The chemical problem at this site is how to cover greasy side chains that sit among charged ones, mostly on loops. Phenylalanine, proline and leucine offer surface to bury, while the acids and bases beside them need either water or a polar partner. Our target is a maltodextrin glucosidase from Vibrio, possibly just one domain of it, and our binder is a nanobody of 113 residues. Every structure I describe, and every gain, loss or tie, is a computational estimate rather than a measurement.

Here is the target: MPFLFHPQSEDGLSFDGTHLTVTLHIEPIQDISKVVLRHEPDNEQFFVEMSQLEDKGRLQTWQARFPINQDRDVTHYVFKVQTTTAQYWLDARGVTNRIPPKEYHFKFNAEHRPADWVQSQVFYQSS

And here is the starting nanobody: EVQLVESGGGVVQPGGSLRLSCVASRIGYSLDYMAWYRQTPGNQRDWLATIFPDDLTFYADSVKGRFTVSRDNAKNTVYLQMNSLRPEDTALYYCRDYSRNYWGQGTLVTVSS

Co-folded model of the target and the binder:
């Protein structure tokens, strides 16, 4: 299994009001053919091809910038690394060879960023 | 097999400090890809800090500037120095080996007056 890491902090996740920028660090492996971010705006799969930036120590650094739907409460996303022989996914639990279930996707909430007191408690709580 | 054992948890007043330790049970065990997490009841484990080769470190925004992760290979130990502790830092703290996906059993930190 390759070593994949996404910092869920200002070091790896930023939002400018319309676009989310995400960073993935990869321990170098040979034969990477594609690195992509998958997200599902409006229940449709979208893949964003990531671009390689300058390495950080031993780690390759890959980045994607994509628009998000500001009317949604939560953006879900995962990473896929494709080699010539295999594909690997990264979700909030870690690296896997299987398509990640949505409950384990990374989450970003643009709508609640200034007042994020509710998001950590209960998602389906009616008021 | 290899066990990760956290220690150093306890009760501390707000503004106080604690240093957590994570010791691997096998001498010479690689500590190259280590992380700290915490968990409060009813919630998922939250990532806090990661230390990679060459002491490359990453921190969650909620702890950056207050917590410091470090490694002592001679003692087979990873540390989490926690300063300026707040009541919301009360949790069970875990270390994790990213390369093998091993978790410790956790050490409890309680911040209360």
């Amino acid at each position: 299994m390759p070593f994949l890491f996404h910092p869920q902090s200002e070091d790896g996740l930023s939002f400018d009001g319309t676009h989310l920028t995400v960073t993935l660090h990869i321990e170098p492996i040979q034969d990477i053919s594609k690195v992509v971010l998958r997200h599902e705006p409006d229940n449709e799969q979208f893949f964003v091809e990531m671009s390689q930036l300058e390495d950080k120590g031993r780690l390759q650094t890959w980045q994607a910038r994509f628009p998000i739907n500001q009317d949604r409460d939560v953006t879900h996303y995962v990473f896929k690394v494709q080699t010539t022989t295999a594909q690997y996914w990264l979700d909030a639990r870690g690296v896997t060879n299987r398509i990640p279930p949505k409950e384990y996707h990374f989450k970003f909430n643009a709508e609640h960023r200034p007042a994020d007191w509710v998001q950590s408690q209960v998602f389906y709580q009616s008021s | 097999e290899v066990q990760l054992v956290e220690s150093g948890g306890g009760v501390v007043q707000p503004g106080g400090s604690l240093r957590l330790s994570c010791v691997a049970s096998r001498i010479g065990y690689s500590l190259d890809y280590m992380a700290w997490y915490r968990q409060t009841p009813g919630n998922q484990r939250d990532w806090l800090a990661t230390i990679f080769p060459d002491d490359l470190t990453f921190y969650a925004d909620s702890v950056k500037g207050r917590f410091t992760v470090s490694r002592d290979n001679a003692k087979n130990t990873v540390y989490l120095q926690m300063n300026s502790l707040r009541p919301e830092d009360t949790a069970l703290y875990y270390c994790r080996d990213y390369s093998r996906n091993y978790w410790g059993q956790g050490t409890l930190v309680t911040v209360s007056s």

I number each chain sequentially, without an antibody numbering scheme. In the starting model, the binder's Tyr33, Phe52 and Tyr98 gather around the target's Phe3, while its Trp47 and Phe58 cover the target's Phe5 and Pro7. Each mutant is compared with the best design so far, which I call the reference.

We begin with F58Y, and our calculations indicate that it disfavors complex formation. The binder's Phe58, in CDR2, lies against the target's Phe5, Pro7, His25 and Lys56. Tyrosine adds only a hydroxyl, which may be costly to bury here, but the mutant yields no reliable pose in which to check that.

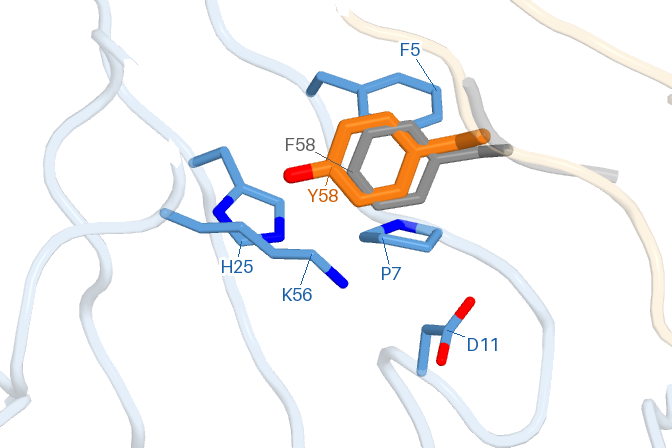
F58Y beside target Phe5, Pro7, Asp11, His25 and Lys56, with the old side chain gray, the new one orange and the target's residues blue. Dashes in these pictures mark polar contacts in a single prediction; the discussion ignores those that don't recur across predictions.

The Y33F mutation is predicted to spare affinity. In CDR1, Tyr33 rests on the target's Phe3 and hydrogen-bonds to its Glu27. Phenylalanine keeps the packing and gives up the bond, so I infer that the hydroxyl contributes little. A tie leaves the reference in place.

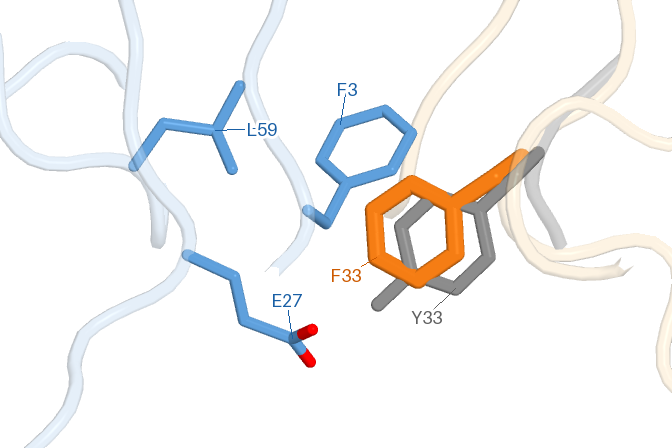
Y33F with target Phe3, Glu27 and Leu59.

F52W, in the calculations, seems to hurt binding badly. Phe52 of CDR2 touches a hydrophobic cluster on the target, made of Phe3, Phe5 and Leu59. The larger indole may overfill that space, although the model cannot place this mutant with any certainty.

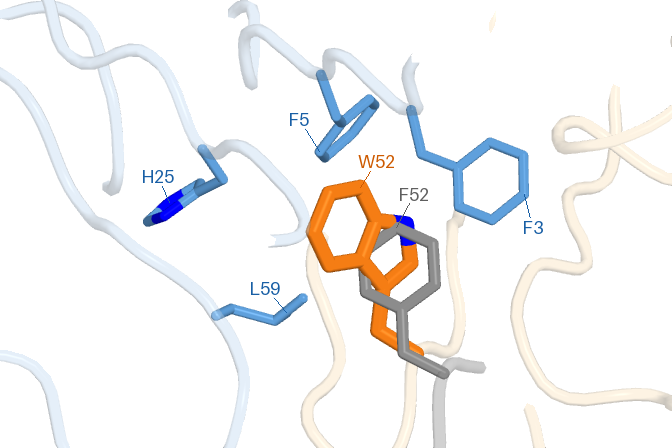
F52W with target Phe3, Phe5, His25 and Leu59.

For Y33V, the computed guess is weaker binding. Valine is short and branched, with neither the flat face that tyrosine lays on the target's Phe3 nor a donor for Glu27. No dependable pose emerges, but since the hydroxyl was dispensable, I suspect the missing ring.

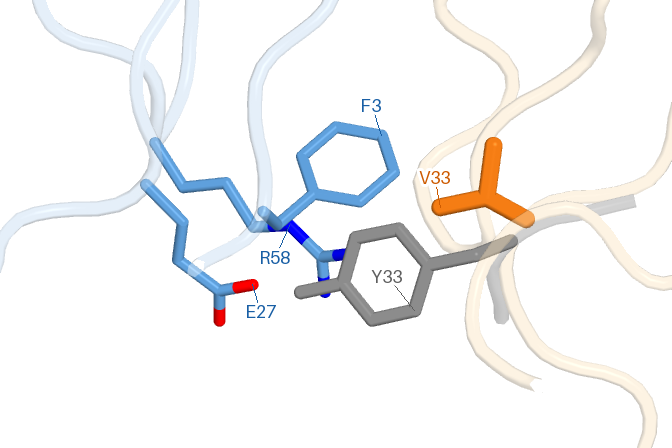
Y33V with target Phe3, Glu27 and Arg58.

It seems from the modelling that the L56A variant binds far less strongly than the reference. Leu56, in CDR2, leans on the target's Lys56, whose charged tip sits on a long hydrocarbon stem. A methyl group probably cannot cover that stem, though the mutant's own contacts are too uncertain to read.

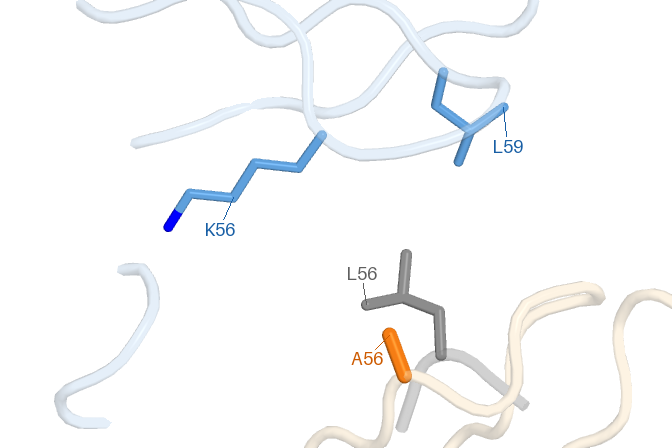
L56A with target Lys56 and Leu59.

Our calculations indicate that Y33L strongly disfavors the complex. Leucine offers more hydrophobic bulk than valine where tyrosine met the target's Phe3 and Glu27, yet it also gives no trustworthy pose. Greasiness alone is apparently not enough at position 33, and an aromatic shape seems to matter.

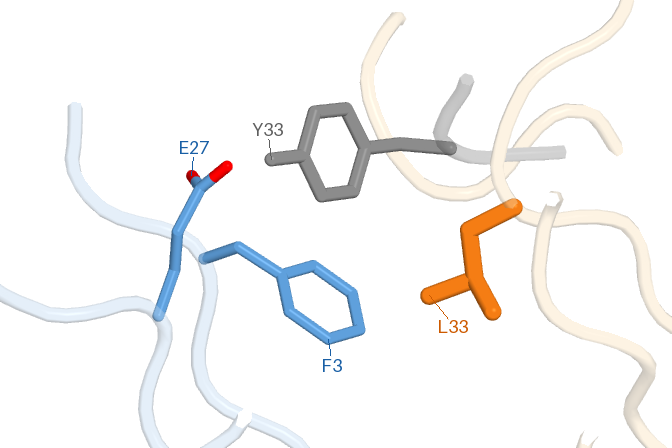
Y33L with target Phe3 and Glu27.

The P53W mutation is expected to compromise affinity. Pro53 sits in CDR2 against the target's Arg58. Tryptophan can in principle stack on an arginine, but no convincing arrangement appears. Added bulk or the loss of proline's backbone constraint could be responsible. Our reference is still the starting design.

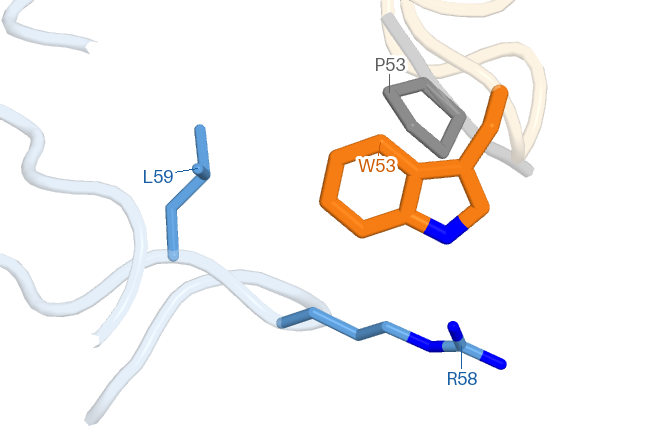
P53W with target Arg58 and Leu59.

S99R seems to help binding in the model. Ser99, in CDR3, has no lasting contact with the target, whereas the long, positive arginine forms a salt bridge with the target's Glu27. The binder's Tyr33 loses its hydrogen bond to that same acid, an acceptable trade if that bond was worth little. This mutant becomes the reference.

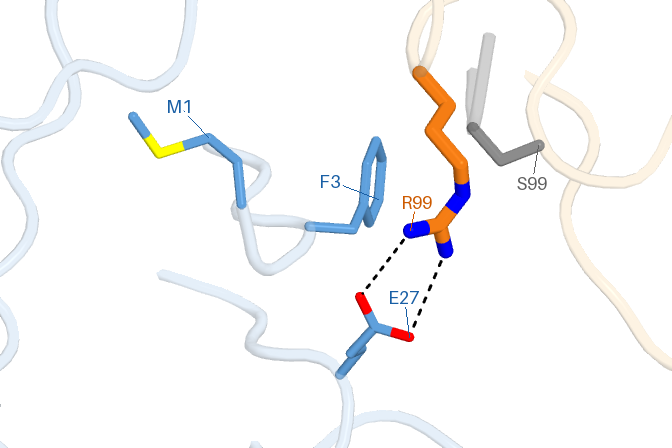
S99R with target Met1, Phe3 and Glu27.

On this new background, my guess from the calculations is that F58Y weakens binding. Tyrosine keeps the ring's contacts with the target's Phe5, Pro7, Asp11 and His25, and adds a hydrogen bond to His25. However, it leaves the target's Lys56, the binder shifts, and Pro53 comes away from the target's Arg58. The new bond apparently does not cover the cost.

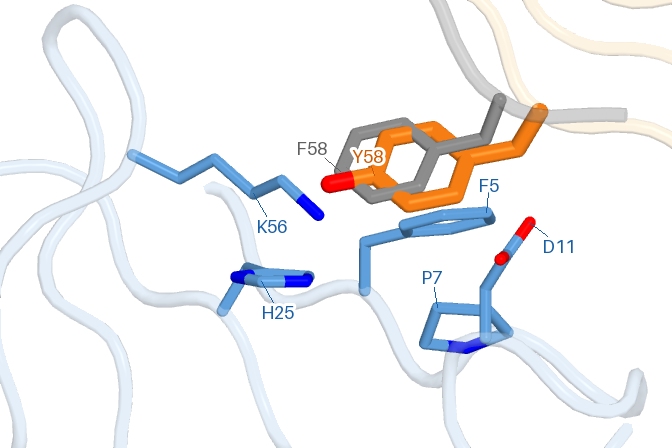
F58Y with target Phe5, Pro7, Asp11, His25 and Lys56.

The F52W variant, also made with Arg99 present, appears computationally to bind less strongly than the reference. Tryptophan meets the same target residues as phenylalanine, Phe3, Phe5 and Leu59, but the binder settles in a different position. That would fit a ring too large for its space.

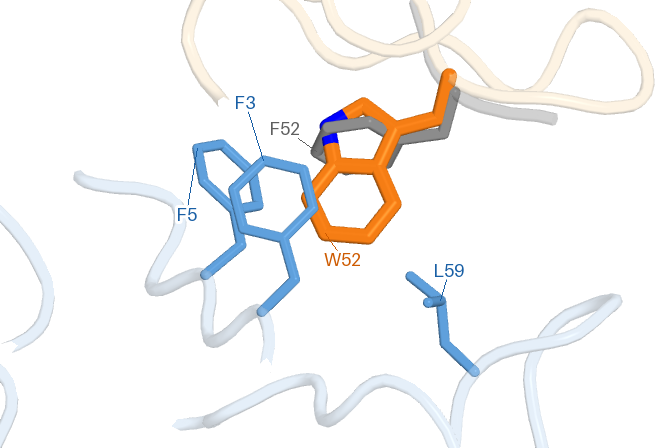
F52W with target Phe3, Phe5 and Leu59.

Our calculations find D54G neutral toward complex formation. In the reference, Asp54 of CDR2 forms a salt bridge with the target's Arg58. Glycine makes no stable contact, and the binder moves. Perhaps this ion pair barely repays the water it displaces, so salt bridges need not all be equally valuable. We keep Asp54.

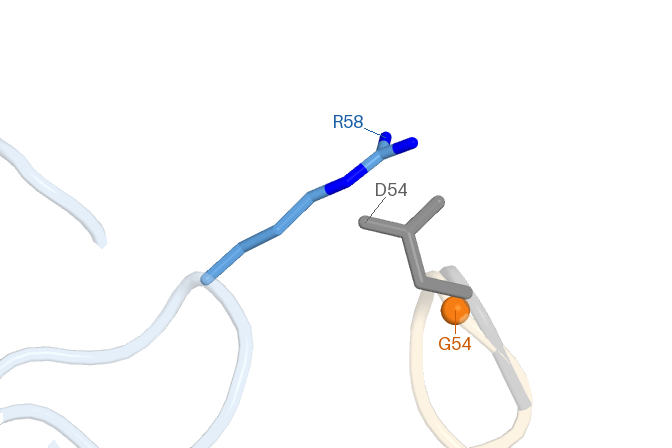
D54G with target Arg58.

The L56I mutation boosts predicted affinity. Both isomers lie against the target's Lys56, so the contacts do not explain the gain. Isoleucine retains the bulk that alanine lacked, and its branch near the backbone may fit better or steady the loop. The reference now carries L56I/S99R.

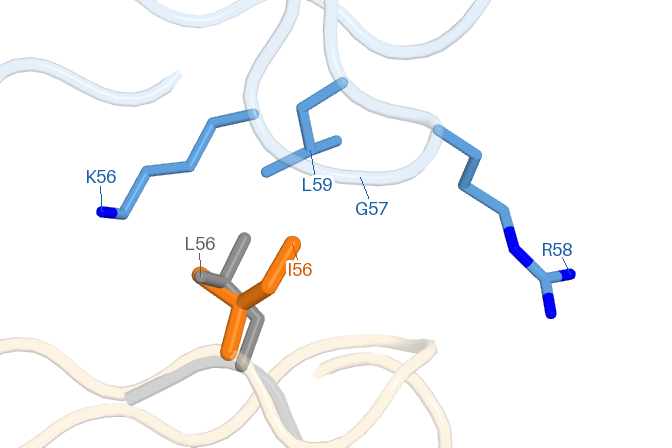
L56I with target Lys56, Gly57, Arg58 and Leu59.

With Ile56 in place, F52W seems to hurt modelled binding severely. The indole keeps the target's Phe3, Phe5 and Leu59 and reaches His25 as well, but again the binder is displaced. Notice that touching more of the target need not mean fitting it better.

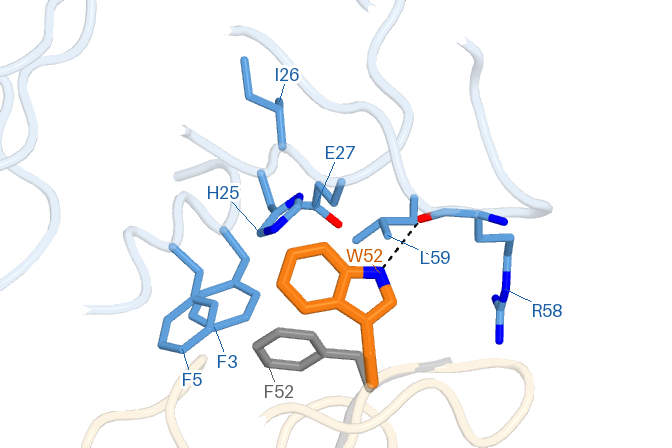
F52W, with the old binder laid onto the new pose, beside target Phe3, Phe5, His25, Glu27, Arg58 and Leu59.

For F58Y on this same reference, the computed guess is again weaker binding. Here tyrosine retains all of phenylalanine's target partners, Lys56 included, and hydrogen-bonds to His25. Lost packing therefore cannot be the whole story. The contacts show no penalty, and I can only suggest that stripping water from the hydroxyl costs more than its bond returns.

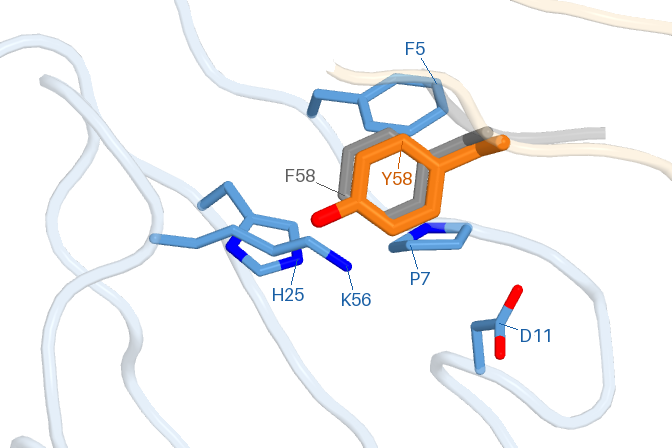
F58Y with target Phe5, Pro7, Asp11, His25 and Lys56.

It seems that the Y59N variant binds less strongly than the reference, going by the prediction. At this CDR2 position, either residue only grazes the target's Ser9 and Asp11. Yet the binder shifts, and its Arg96 loses a hydrogen bond to the backbone of the target's Arg93. The effect looks indirect, as though Tyr59 helps support the binding face.

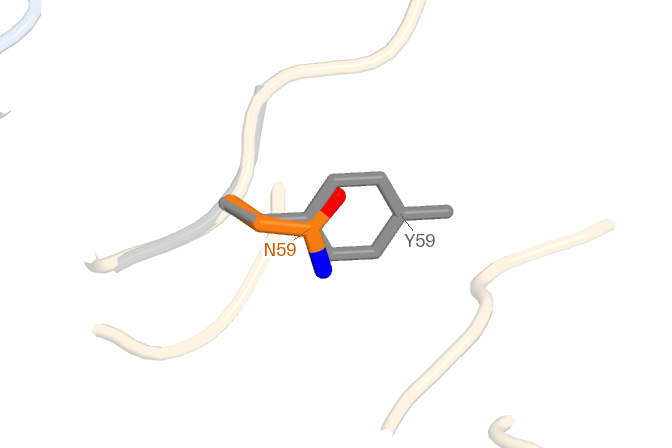
Y59N, with the old binder laid onto the new pose and no target residue near enough to be drawn.

Our calculations indicate that F52T strongly favors complex formation. Threonine gives up phenylalanine's packing on the target's Phe3 and Phe5 and only brushes Leu59. Elsewhere, the binder's Tyr33 now packs against the target's Glu27, Trp47 against Pro7, and Asp54 against Arg58, which Pro53 releases. My inference is that a smaller residue lets the surrounding surface seat better, which agrees with the poor showing of tryptophan. The reference becomes F52T/L56I/S99R.

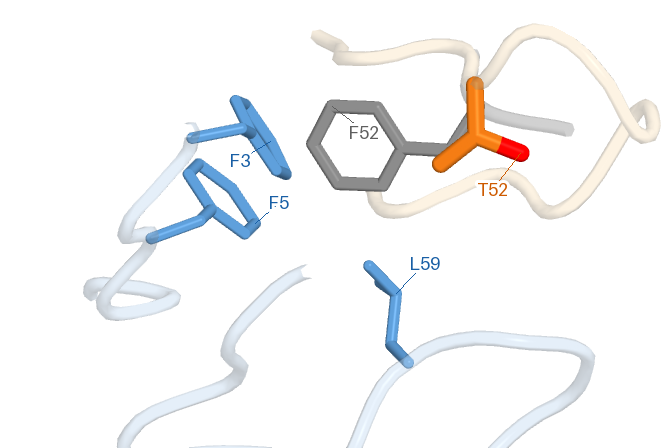
F52T with target Phe3, Phe5 and Leu59.

The R99Y mutation is predicted to leave affinity about where it is. Arg99 pairs with the target's Glu27 and hydrogen-bonds to the backbone of Met1. Tyrosine gives up both interactions but lies against Glu27 and hydrogen-bonds to it. Reaching that acid with a donor may matter more than carrying a charge. Arg99 stays.

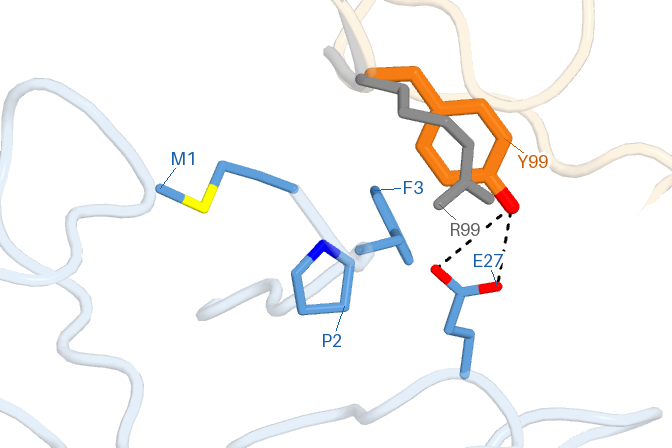
R99Y with target Met1, Pro2, Phe3 and Glu27.

Alongside Thr52, F58Y still seems to hurt binding in the calculations. Tyrosine holds the target's Phe5, Pro7 and His25 but lets go of Lys56 and Leu59. As the binder moves, its Tyr33 leaves the target's Glu27 and its Ile56 leaves Gly57. The hydroxyl appears unwelcome in every background tested, so Phe58 remains.

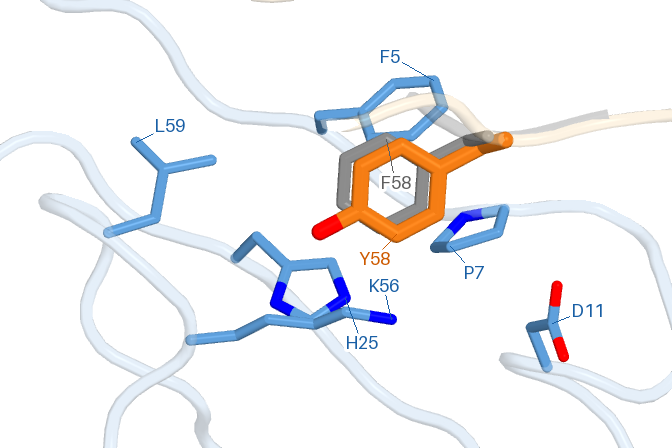
F58Y with target Phe5, Pro7, Asp11, His25, Lys56 and Leu59.

The best design overall is therefore F52T/L56I/S99R. It is predicted to bind far better than the starting nanobody, and its interface is modelled with confidence.

Here is its sequence: EVQLVESGGGVVQPGGSLRLSCVASRIGYSLDYMAWYRQTPGNQRDWLATITPDDITFYADSVKGRFTVSRDNAKNTVYLQMNSLRPEDTALYYCRDYRRNYWGQGTLVTVSS

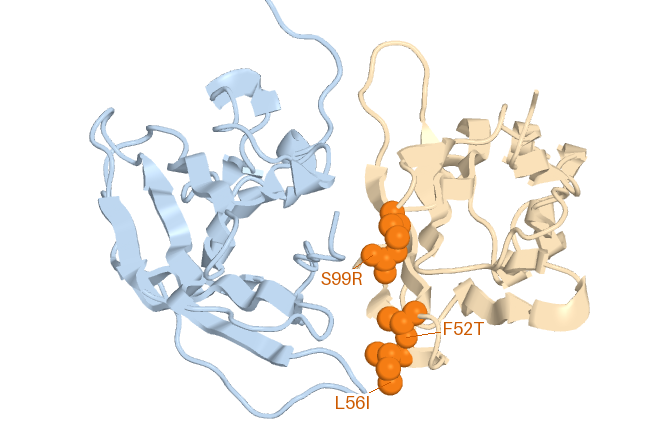
The whole final complex, with the target pale blue, the binder pale orange and the side chains that differ from the start as orange spheres.

So what does this target want from a binder? The predictions favor aromatic cover for its Phe3, Phe5 and Pro7. That means a ring at binder position 33, either tyrosine or phenylalanine, and phenylalanine at 58, supported by Trp47 and Tyr98. At 52 they favor the small threonine, and at 56 a substantial aliphatic residue against the target's Lys56, with isoleucine ahead of leucine. Position 99 does best with a long hydrogen-bond donor, arginine or tyrosine, that reaches the target's Glu27.

Around that core, the binder's Lys64 pairs with the target's Asp11, Arg96 bonds to the backbone of Arg93, and Asp61 bonds to the backbone of Glu10 despite their like charges. These positions, like Trp47 and Tyr98, were never varied, so their worth is untested. The binder's Asp54 appears dispensable, at least in the background where it was changed.

The predictions argue against tryptophan at 52 or 53, valine or leucine at 33, alanine at 56, asparagine at 59 and a hydroxyl on the ring at 58. Above all, they favor side chains that let the whole binding face settle onto the target, even when one position must give up contacts of its own.